# Reshaping a nanobody against aspartate racemase

An arginine on a helix of bacterial aspartate racemase held much of the starting nanobody's CDR3 loop, through packing, backbone hydrogen bonds and a salt bridge. The structures and binding effects described here are computed predictions, not experimental measurements.

Target sequence: MKTIGLLGTAFTMEQAFYKGRLADRYGLDVIVPDAADRRQVHDIIYNELCLGKVAPESKAAYLKIVDQLRQRGAEGVILGCTEIGLLIDGSDTAVPLFDTARIHAAKAVDRALSAKVDA

Starting nanobody: QVQLQESGGGLVQPGGSLRLSCTASESISSLDYMGWYRQISGKERELVARIYTGNGRTDYSDSVKGRFTITRDNTKNTVYLQMNSLKRGDTAVYYCNALLQRGFYDEDIWGQGTQVTVSS

Predicted starting complex, target first:
Amino acid sequence: MKTIGLLGTAFTMEQAFYKGRLADRYGLDVIVPDAADRRQVHDIIYNELCLGKVAPESKAAYLKIVDQLRQRGAEGVILGCTEIGLLIDGSDTAVPLFDTARIHAAKAVDRALSAKVDA
Amino acid sequence: QVQLQESGGGLVQPGGSLRLSCTASESISSLDYMGWYRQISGKERELVARIYTGNGRTDYSDSVKGRFTITRDNTKNTVYLQMNSLKRGDTAVYYCNALLQRGFYDEDIWGQGTQVTVSS
């Protein structure tokens, strides 16, 4: 795996430390959505998921963004916020999804090459 | 703060070659793209070449296609512009460029520029 997408809050997706660590330690290119989509991902987390709201329209928006990351070369997508797992999981897309708990462990990246995130 | 440092400019005869380098102060694997613009004297900056993170897609201006090649080396945090078959019209200041993704907006980052002069 050479390229991984990242979804999370705007802070998470901007964070050079997190993206730099993945790049330096695992040789991964890290891509995030464009600015408009980053706002949408962020707003859904704070305005819906953190409040316990799970909307079909928001699920569709996330899956579209995941597919756009795949088209840009992402071989999997990190879910940088656990609340995203309320909205989408590995049954919703052929793109492997990984949560942050798995990525923080040294073995999670190797397993991510062969498994999807369970929700 | 991400900084870009260009090198490799200079004087070359028509038909000659030069290789420009641009090194980023942070990992280039986390930038959306890196590339090169140029400013021909009396004109606005124009895109020369760009390489995207992820799928490695490249864009070239029509005026340089087939003559210039952009590549990247993640281990050195560097992109290169190989310029072959140089013409007098390629004389310009060449600027390294990258796209830094802020929370809700994207910011173009620029190097200081390196002069390329094609003259006999």
């Amino acid at each position: 795996m050479k390229t991984i997408g990242l979804l999370g809050t705007a802070f998470t997706m901007e964070q050079a430390f997190y993206k730099g660590r993945l790049a330096d330690r695992y040789g991964l290119d890290v891509i995030v959505p464009d600015a408009a989509d980053r706002r949408q991902v962020h707003d859904i987390i704070y305005n819906e998921l953190c409040l316990g709201k799970v909307a079909p329209e928001s699920k569709a928006a996330y899956l579209k963004i995941v597919d756009q990351l795949r088209q840009r070369g992402a071989e999997g997508v990190i879910l940088g916020c656990t609340e995203i797992g309320l909205l989408i999981d590995g049954s919703d897309t052929a793109v492997p999804l990984f949560d942050t708990a798995r990525i923080h462990a040294a073995k999670a990246v190797d397993r991510a090459l062969s498994a999807k995130v369970d929700a | 703060q991400v900084q870009l440092q260009e090198s490799g400019g200079g004087l070359v005869q028509p038909g000659g070659s030069l290789r420009l380098s641009c090194t980023a102060s942070e990992s280039i694997s986390s930038l959306d793209y890196m590339g090169w613009y140029r400013q021909i004297s009396g004109k606005e900056r124009e895109l020369v070449a760009r390489i995207y993170t992820g799928n490695g897609r490249t864009d070239y201006s029509d005026s340089v296609k087939g003559r210039f090649t952009i590549t990247r080396d993640n281990t050195k945090n560097t992109v290169y512009l190989q310029m072959n078959s140089l013409k007098r019209g390629d004389t310009a200041v060449y600027y390294c460029n990258a796209l830094l993704q802020r929370g809700f907006y994207d910011e173009d980052i620029w190097g200081q520029g390196t002069q390329v002069t094609v003259s006999s």

That arginine was the target's Arg38. Elsewhere, the binder's CDR1, CDR2 and framework gathered around target Asp29, on a strand. Numbering runs sequentially along each chain rather than following an antibody scheme. Each candidate added one mutation to the running best.

## S27Y

Swapped into the starting design, S27Y boosted predicted binding. In CDR1, Ser27 had only grazed the target's helical Ala23 and Asp24, whereas tyrosine rested against Gly20 and Asp24. The added packing apparently outweighed a lost hydrogen bond between binder Ser29 and target Asp29. The mutation was kept.

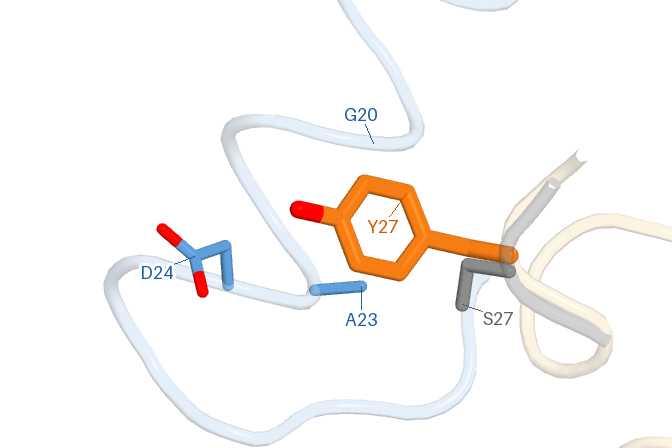
S27Y near Gly20, Ala23 and Asp24, with the old side chain gray, the new one orange and target residues blue. Only one of the repeated predictions is pictured each time, with dashes for its possible hydrogen bonds; only those that persist from model to model count as bonds in the text.

## G54H

In the G54H variant, the modelled interaction was greatly weakened. The backbone of Gly54, in CDR2, had hydrogen-bonded to target Thr3, but with histidine the binder could not be placed reliably. The loop may need glycine's small size or backbone freedom.

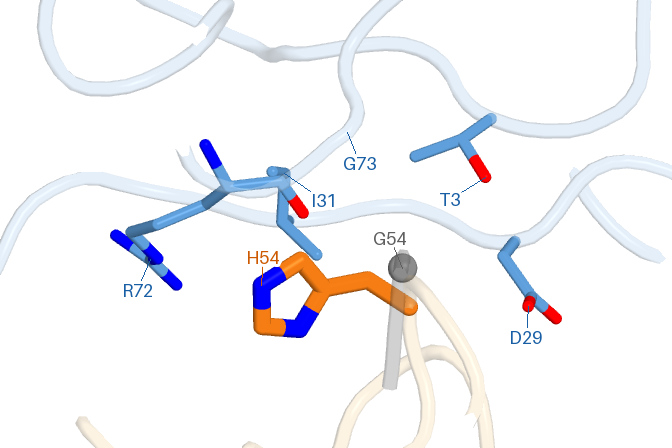
G54H laid onto the earlier pose, near target Thr3, Asp29 and Arg72.

## D32P

D32P pushed predicted binding upward. CDR1 gave up Asp32's salt bridge to target Arg72, and proline made no lasting contact. In CDR3, Gln101 traded packing against target Val32 for a hydrogen bond to Pro33's backbone, while Arg102 lost its backbone bond to target Arg38.

These contacts do not readily explain the gain, though proline may have stiffened the loop in a useful shape. D32P was carried forward.

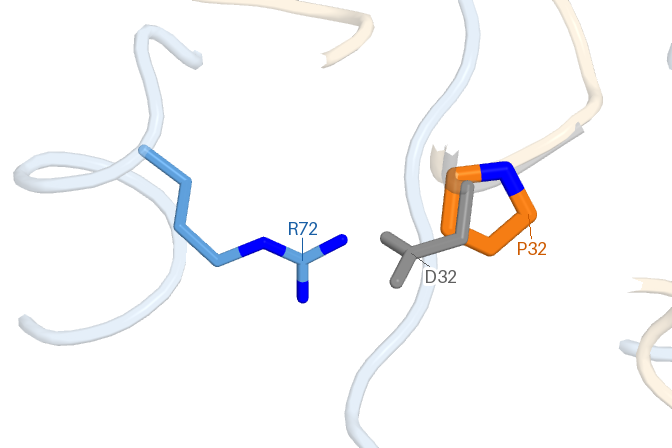
D32P beside target Arg72.

## G54Y

On this prediction, G54Y would make binding much weaker. Where glycine had bonded to target Thr3 through its backbone, tyrosine left the binder without a dependable pose, perhaps because the ring crowded CDR2.

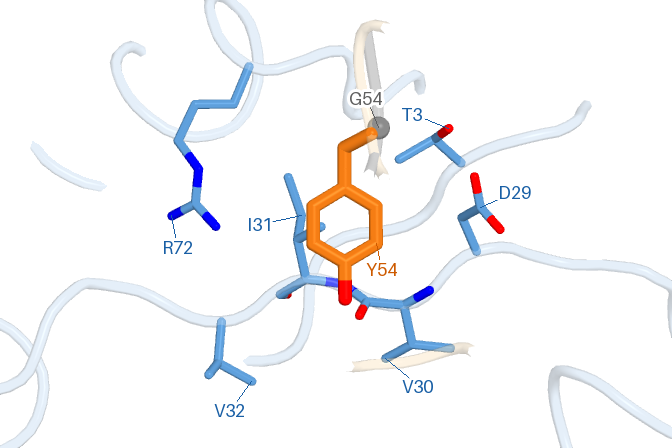
G54Y overlaid on the earlier pose, near target Thr3, Asp29 and Ile31.

## Y27F

With Y27F in place, the binder was predicted to match the running best. Both rings lay against target Gly20, Ala23 and Asp24, suggesting that the hydroxyl added little. Tyrosine stayed.

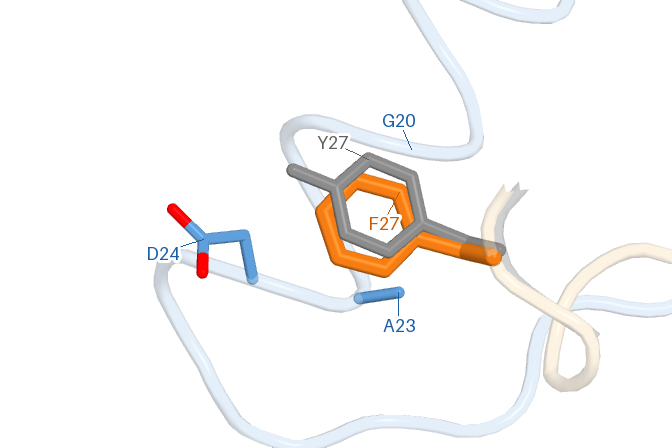
Y27F against target Gly20, Ala23 and Asp24.

## S29K

Against the target, the modelled S29K form performed far worse than the running best. CDR1's Ser29 had nestled against target Asp29 and made a backbone-to-backbone hydrogen bond with Val30. Lysine touched target Ala23 instead. Losing the hold on the strand probably hurt, even though binder Arg102 regained its bond to target Arg38.

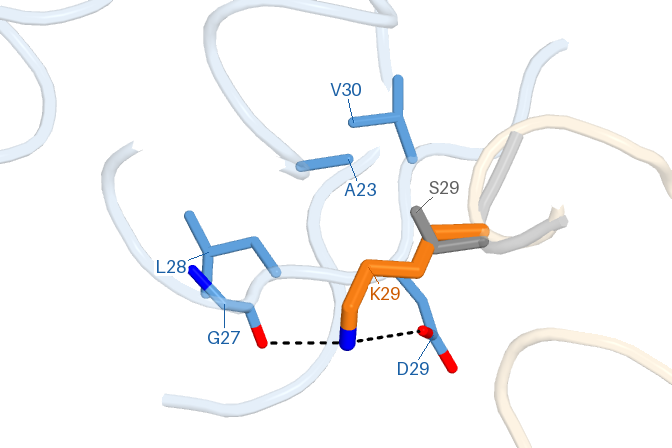
S29K near target Ala23, Asp29 and Val30.

## F104K

Introduced into the running best, F104K severely impaired predicted binding. CDR3's Phe104 had sat against target Ala10, Arg39 and His42, and the lysine candidate found no convincing placement. A flexible, positive chain was probably a poor substitute for a flat ring beside arginine.

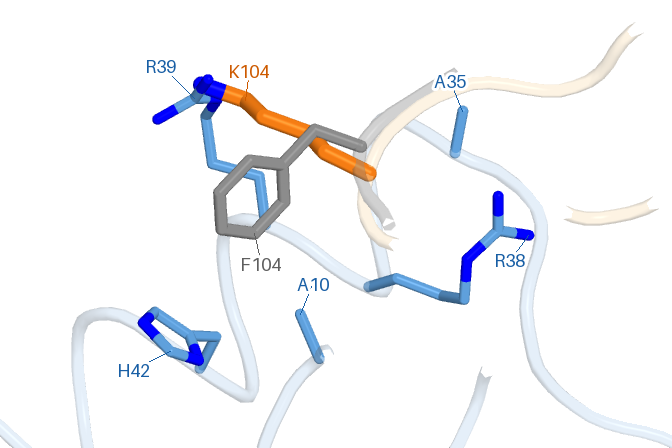
F104K laid onto the earlier pose, among target Ala10, Arg39 and His42.

## S30L

In the S30L variant, the computed interaction was strengthened. Ser30 in CDR1 had touched only target Lys19, while leucine also reached Ala23 and Val30. Its branched hydrocarbon likely suited this nonpolar patch spanning helix and strand. S30L joined the running best.

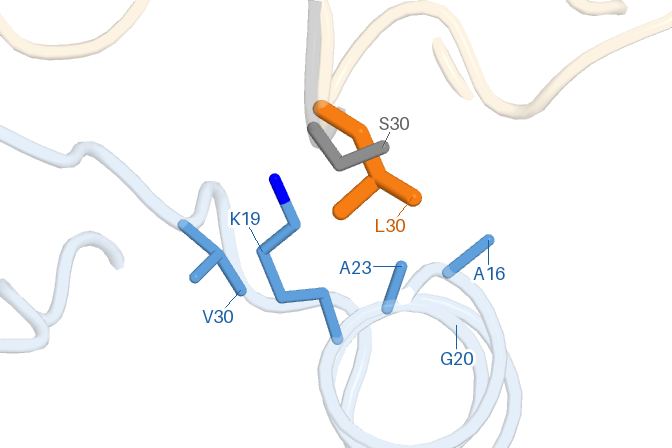
S30L among target Lys19, Ala23 and Val30.

## G54S

G54S drove predicted binding sharply downward. In the running best, Gly54's backbone now bonded to target Asp29. Serine instead hydrogen-bonded to target Thr3 and Arg72's backbone, and touched Ile31. However, binder Asn55 lost its bonds to the backbones of target Gln71 and Arg72, and binder Ser29 lost its bond to target Leu28. Even a small side chain seemed to unsettle its surroundings.

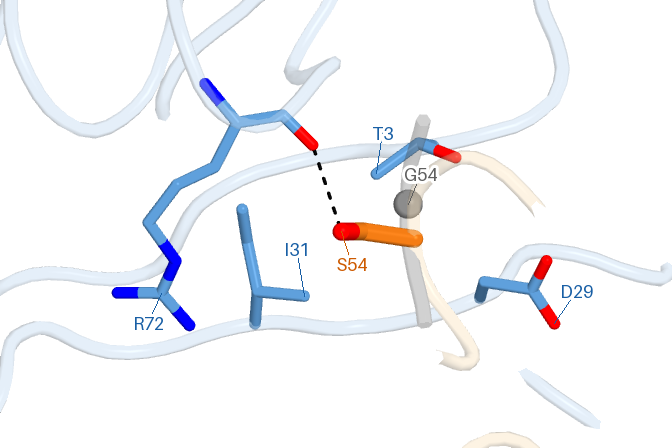
G54S near target Thr3, Asp29, Ile31 and Arg72.

## Y27S

By this prediction, the Y27S reversion would weaken binding. Tyr27 had covered target Gly20, Ala23 and Asp24, by now also hydrogen-bonding to Asp24, while serine merely brushed Ala23. Binder Ser29 switched its hydrogen bond from target Leu28 to Asp29, and binder Gly54 lost its own to Asp29. Serine was probably too short to cover the helix.

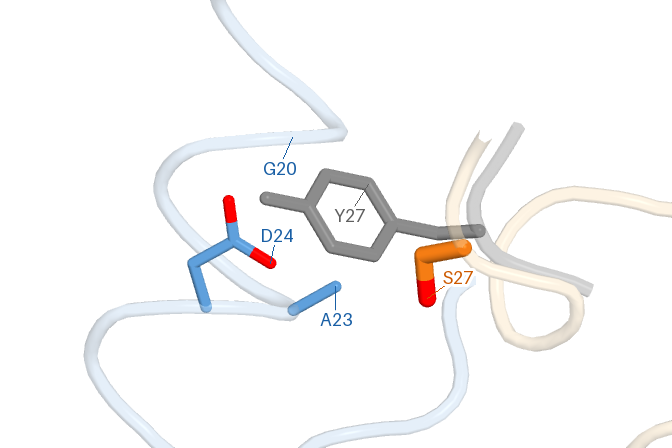
Y27S beside target Gly20, Ala23 and Asp24.

## D106T

With D106T in place, the binder was expected to fall far short of the running best. CDR3's Asp106 had formed the salt bridge with target Arg38, and with neutral threonine no reliable pose emerged. That charge pair likely anchored the loop.

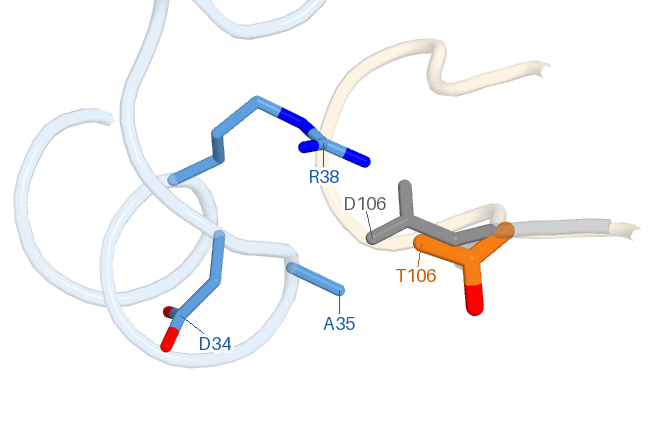
D106T overlaid on the earlier pose, near target Asp34, Ala35 and Arg38.

## Y27R

The modelled Y27R form performed on a par with the running best. Arginine still leaned on target Gly20 and Asp24, and replaced tyrosine's hydrogen bond to Asp24 with a salt bridge. That may have offset losing the Ala23 contact and binder Ser29's bond to target Leu28. Tyrosine was retained.

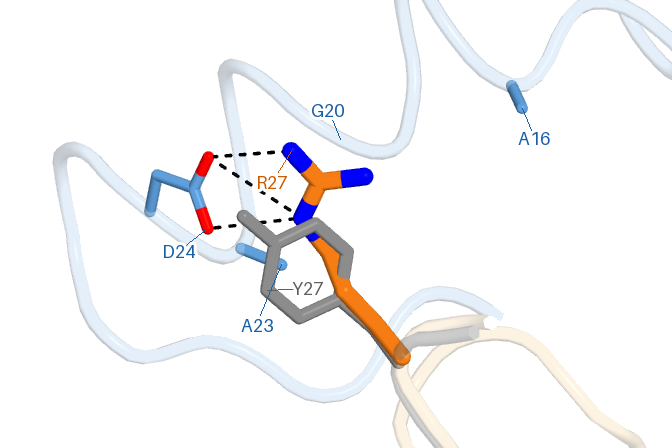
Y27R near target Gly20, Ala23 and Asp24.

## G54D

Swapped into the running best, G54D badly impaired computed binding. Aspartate exchanged glycine's backbone bond to target Asp29 for packing and a salt bridge with target Arg72. Binder Arg102 regained its bond to target Arg38, while binder Gln101 lost its bond to target Pro33. An attractive charge pair apparently could not replace glycine's fit.

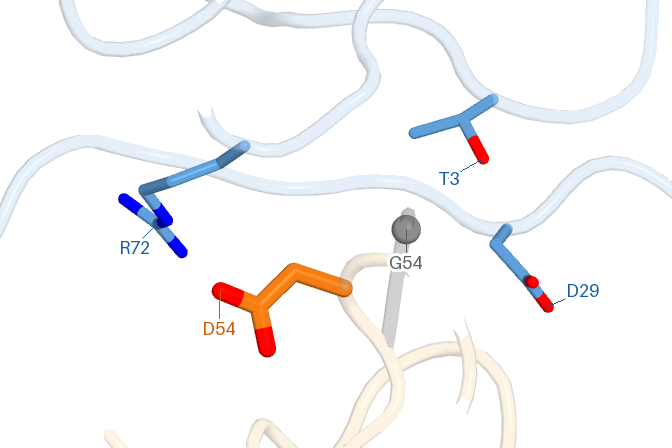
G54D near target Thr3, Asp29 and Arg72.

## P32W

In the P32W variant, the predicted interaction was much weakened. Binder Pro32 had made no persistent contact, whereas tryptophan pressed against target Pro33, Asp34 and Arg72. Binder Asn55 lost its bond to target Gln71's backbone, so the bulky ring may have disturbed the seating of CDR2.

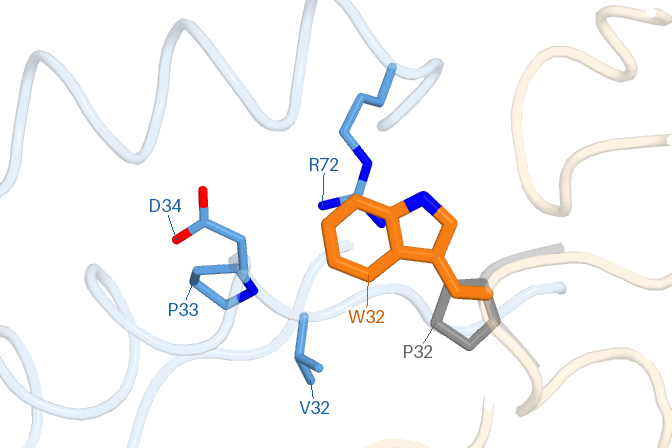
P32W against target Pro33, Asp34 and Arg72.

## T53E

T53E pushed modelled binding steeply downward. Thr53 in CDR2 had rested on target Asp29, and glutamate left the binder's placement uncertain. Both its extra length and repulsion between the acids could have contributed.

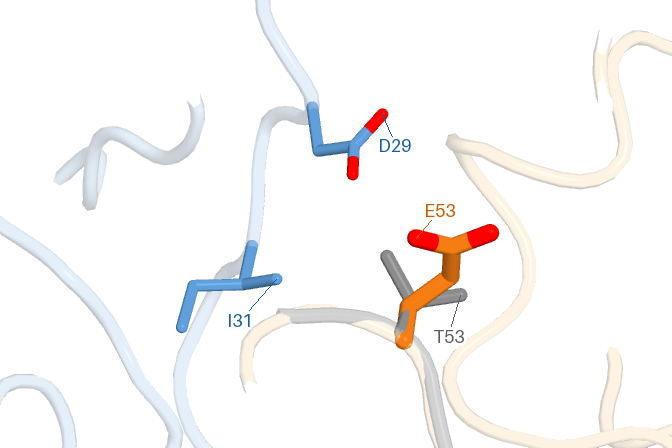
T53E laid onto the earlier pose, beside target Asp29 and Ile31.

## G54L

On this prediction, G54L would make binding far weaker. Glycine's backbone had bonded to target Asp29, but leucine yielded no trustworthy complex. A hydrophobic side chain seemed to fit no better than a polar one.

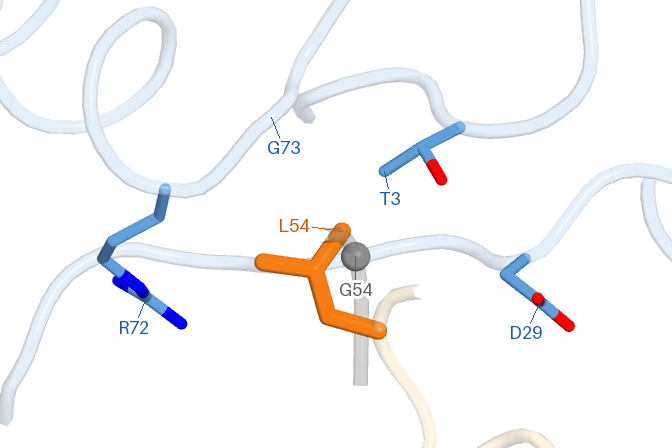
G54L overlaid on the earlier pose, near target Thr3, Asp29 and Arg72.

## G54R

Carrying G54R, the binder was predicted to underperform the running best by a wide margin. Arginine could in principle have paired with target Asp29, glycine's backbone partner, yet no settled pose appeared. This again pointed to space or backbone geometry as the constraint.

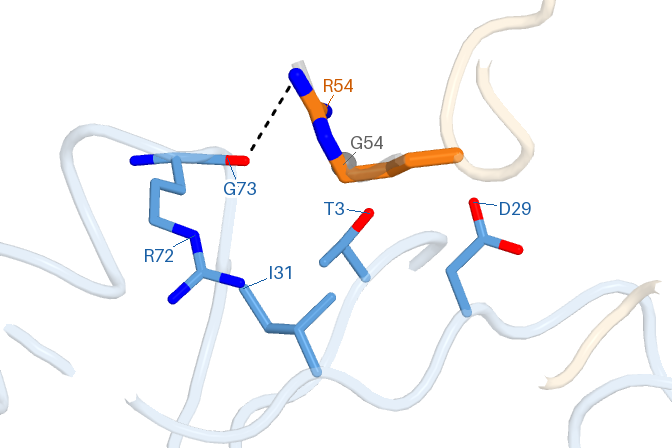
G54R laid onto the earlier pose, near target Asp29, Ile31 and Arg72.

## T53G

Against the target, the computed T53G form fared much worse than the running best. Glycine removed the side chain that had touched target Asp29, and the binder could not be positioned with confidence. Together with T53E, this suggested that threonine's compact, branched shape mattered.

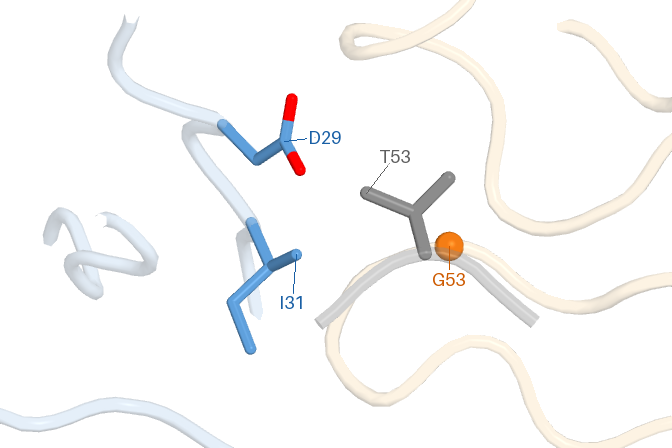
T53G overlaid on the earlier pose, beside target Asp29 and Ile31.

## S29R

Placed in the running best, S29R left predicted binding about the same. Arginine preserved serine's packing against target Asp29 and its backbone bond with Val30. It added a salt bridge to Asp29, touched target Ala23, Gly27 and Leu28, and bonded to Gly27's backbone instead of Leu28's. Binder Asn74 lost its bond to Asp29.

Positive charge alone therefore seemed not to explain lysine's result, and keeping the strand pairing was the likelier distinction. Serine stayed.

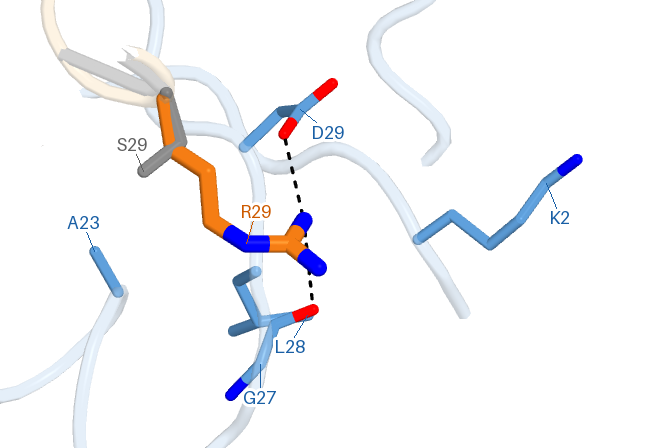
S29R among target Ala23, Gly27, Leu28 and Asp29.

## S27Y, D32P and S30L together

The overall best carried S27Y, D32P and S30L, all in CDR1. It was predicted to bind far better than the starting nanobody, with a confidently modelled interface.

Final nanobody: QVQLQESGGGLVQPGGSLRLSCTASEYISLLPYMGWYRQISGKERELVARIYTGNGRTDYSDSVKGRFTITRDNTKNTVYLQMNSLKRGDTAVYYCNALLQRGFYDEDIWGQGTQVTVSS

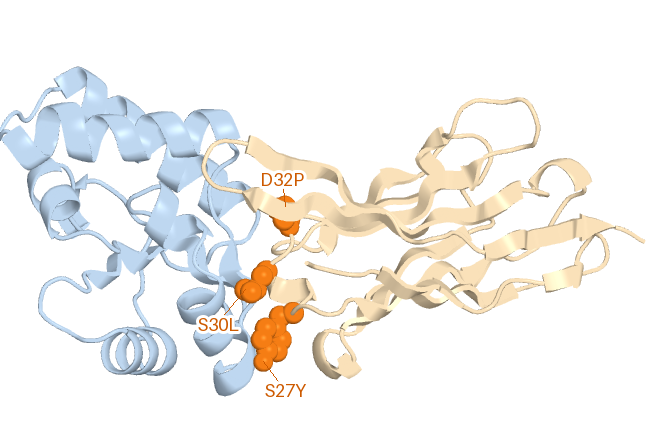
The final complex, with the target pale blue, the binder pale orange and the mutated side chains as orange spheres.

## What this target wants from a binder

In CDR1, the predictions favored a large side chain at position 27 against target Gly20 and Asp24, with tyrosine, phenylalanine and arginine comparable. They also favored leucine at 30 between helix and strand, proline at 32, and a residue at 29 that preserved backbone pairing with target Val30, as serine and arginine did and lysine did not.

Around target Asp29, they favored keeping the binder's compact Thr53 and Gly54, where every replacement tried was costly. The binder's framework Arg72 and Asn74 also engaged Asp29, and its Asn55 held target Gln71 and Arg72, though these positions were never varied. Around target Arg38, the preference was for aromatic Phe104 and acidic Asp106 in CDR3.

The predictions argued against any side chain at binder position 54, bulk at 32, and giving up CDR3's ring or charge pair. New contacts did little good when they came at the expense of the backbone hydrogen bonds that seemed to seat CDR2.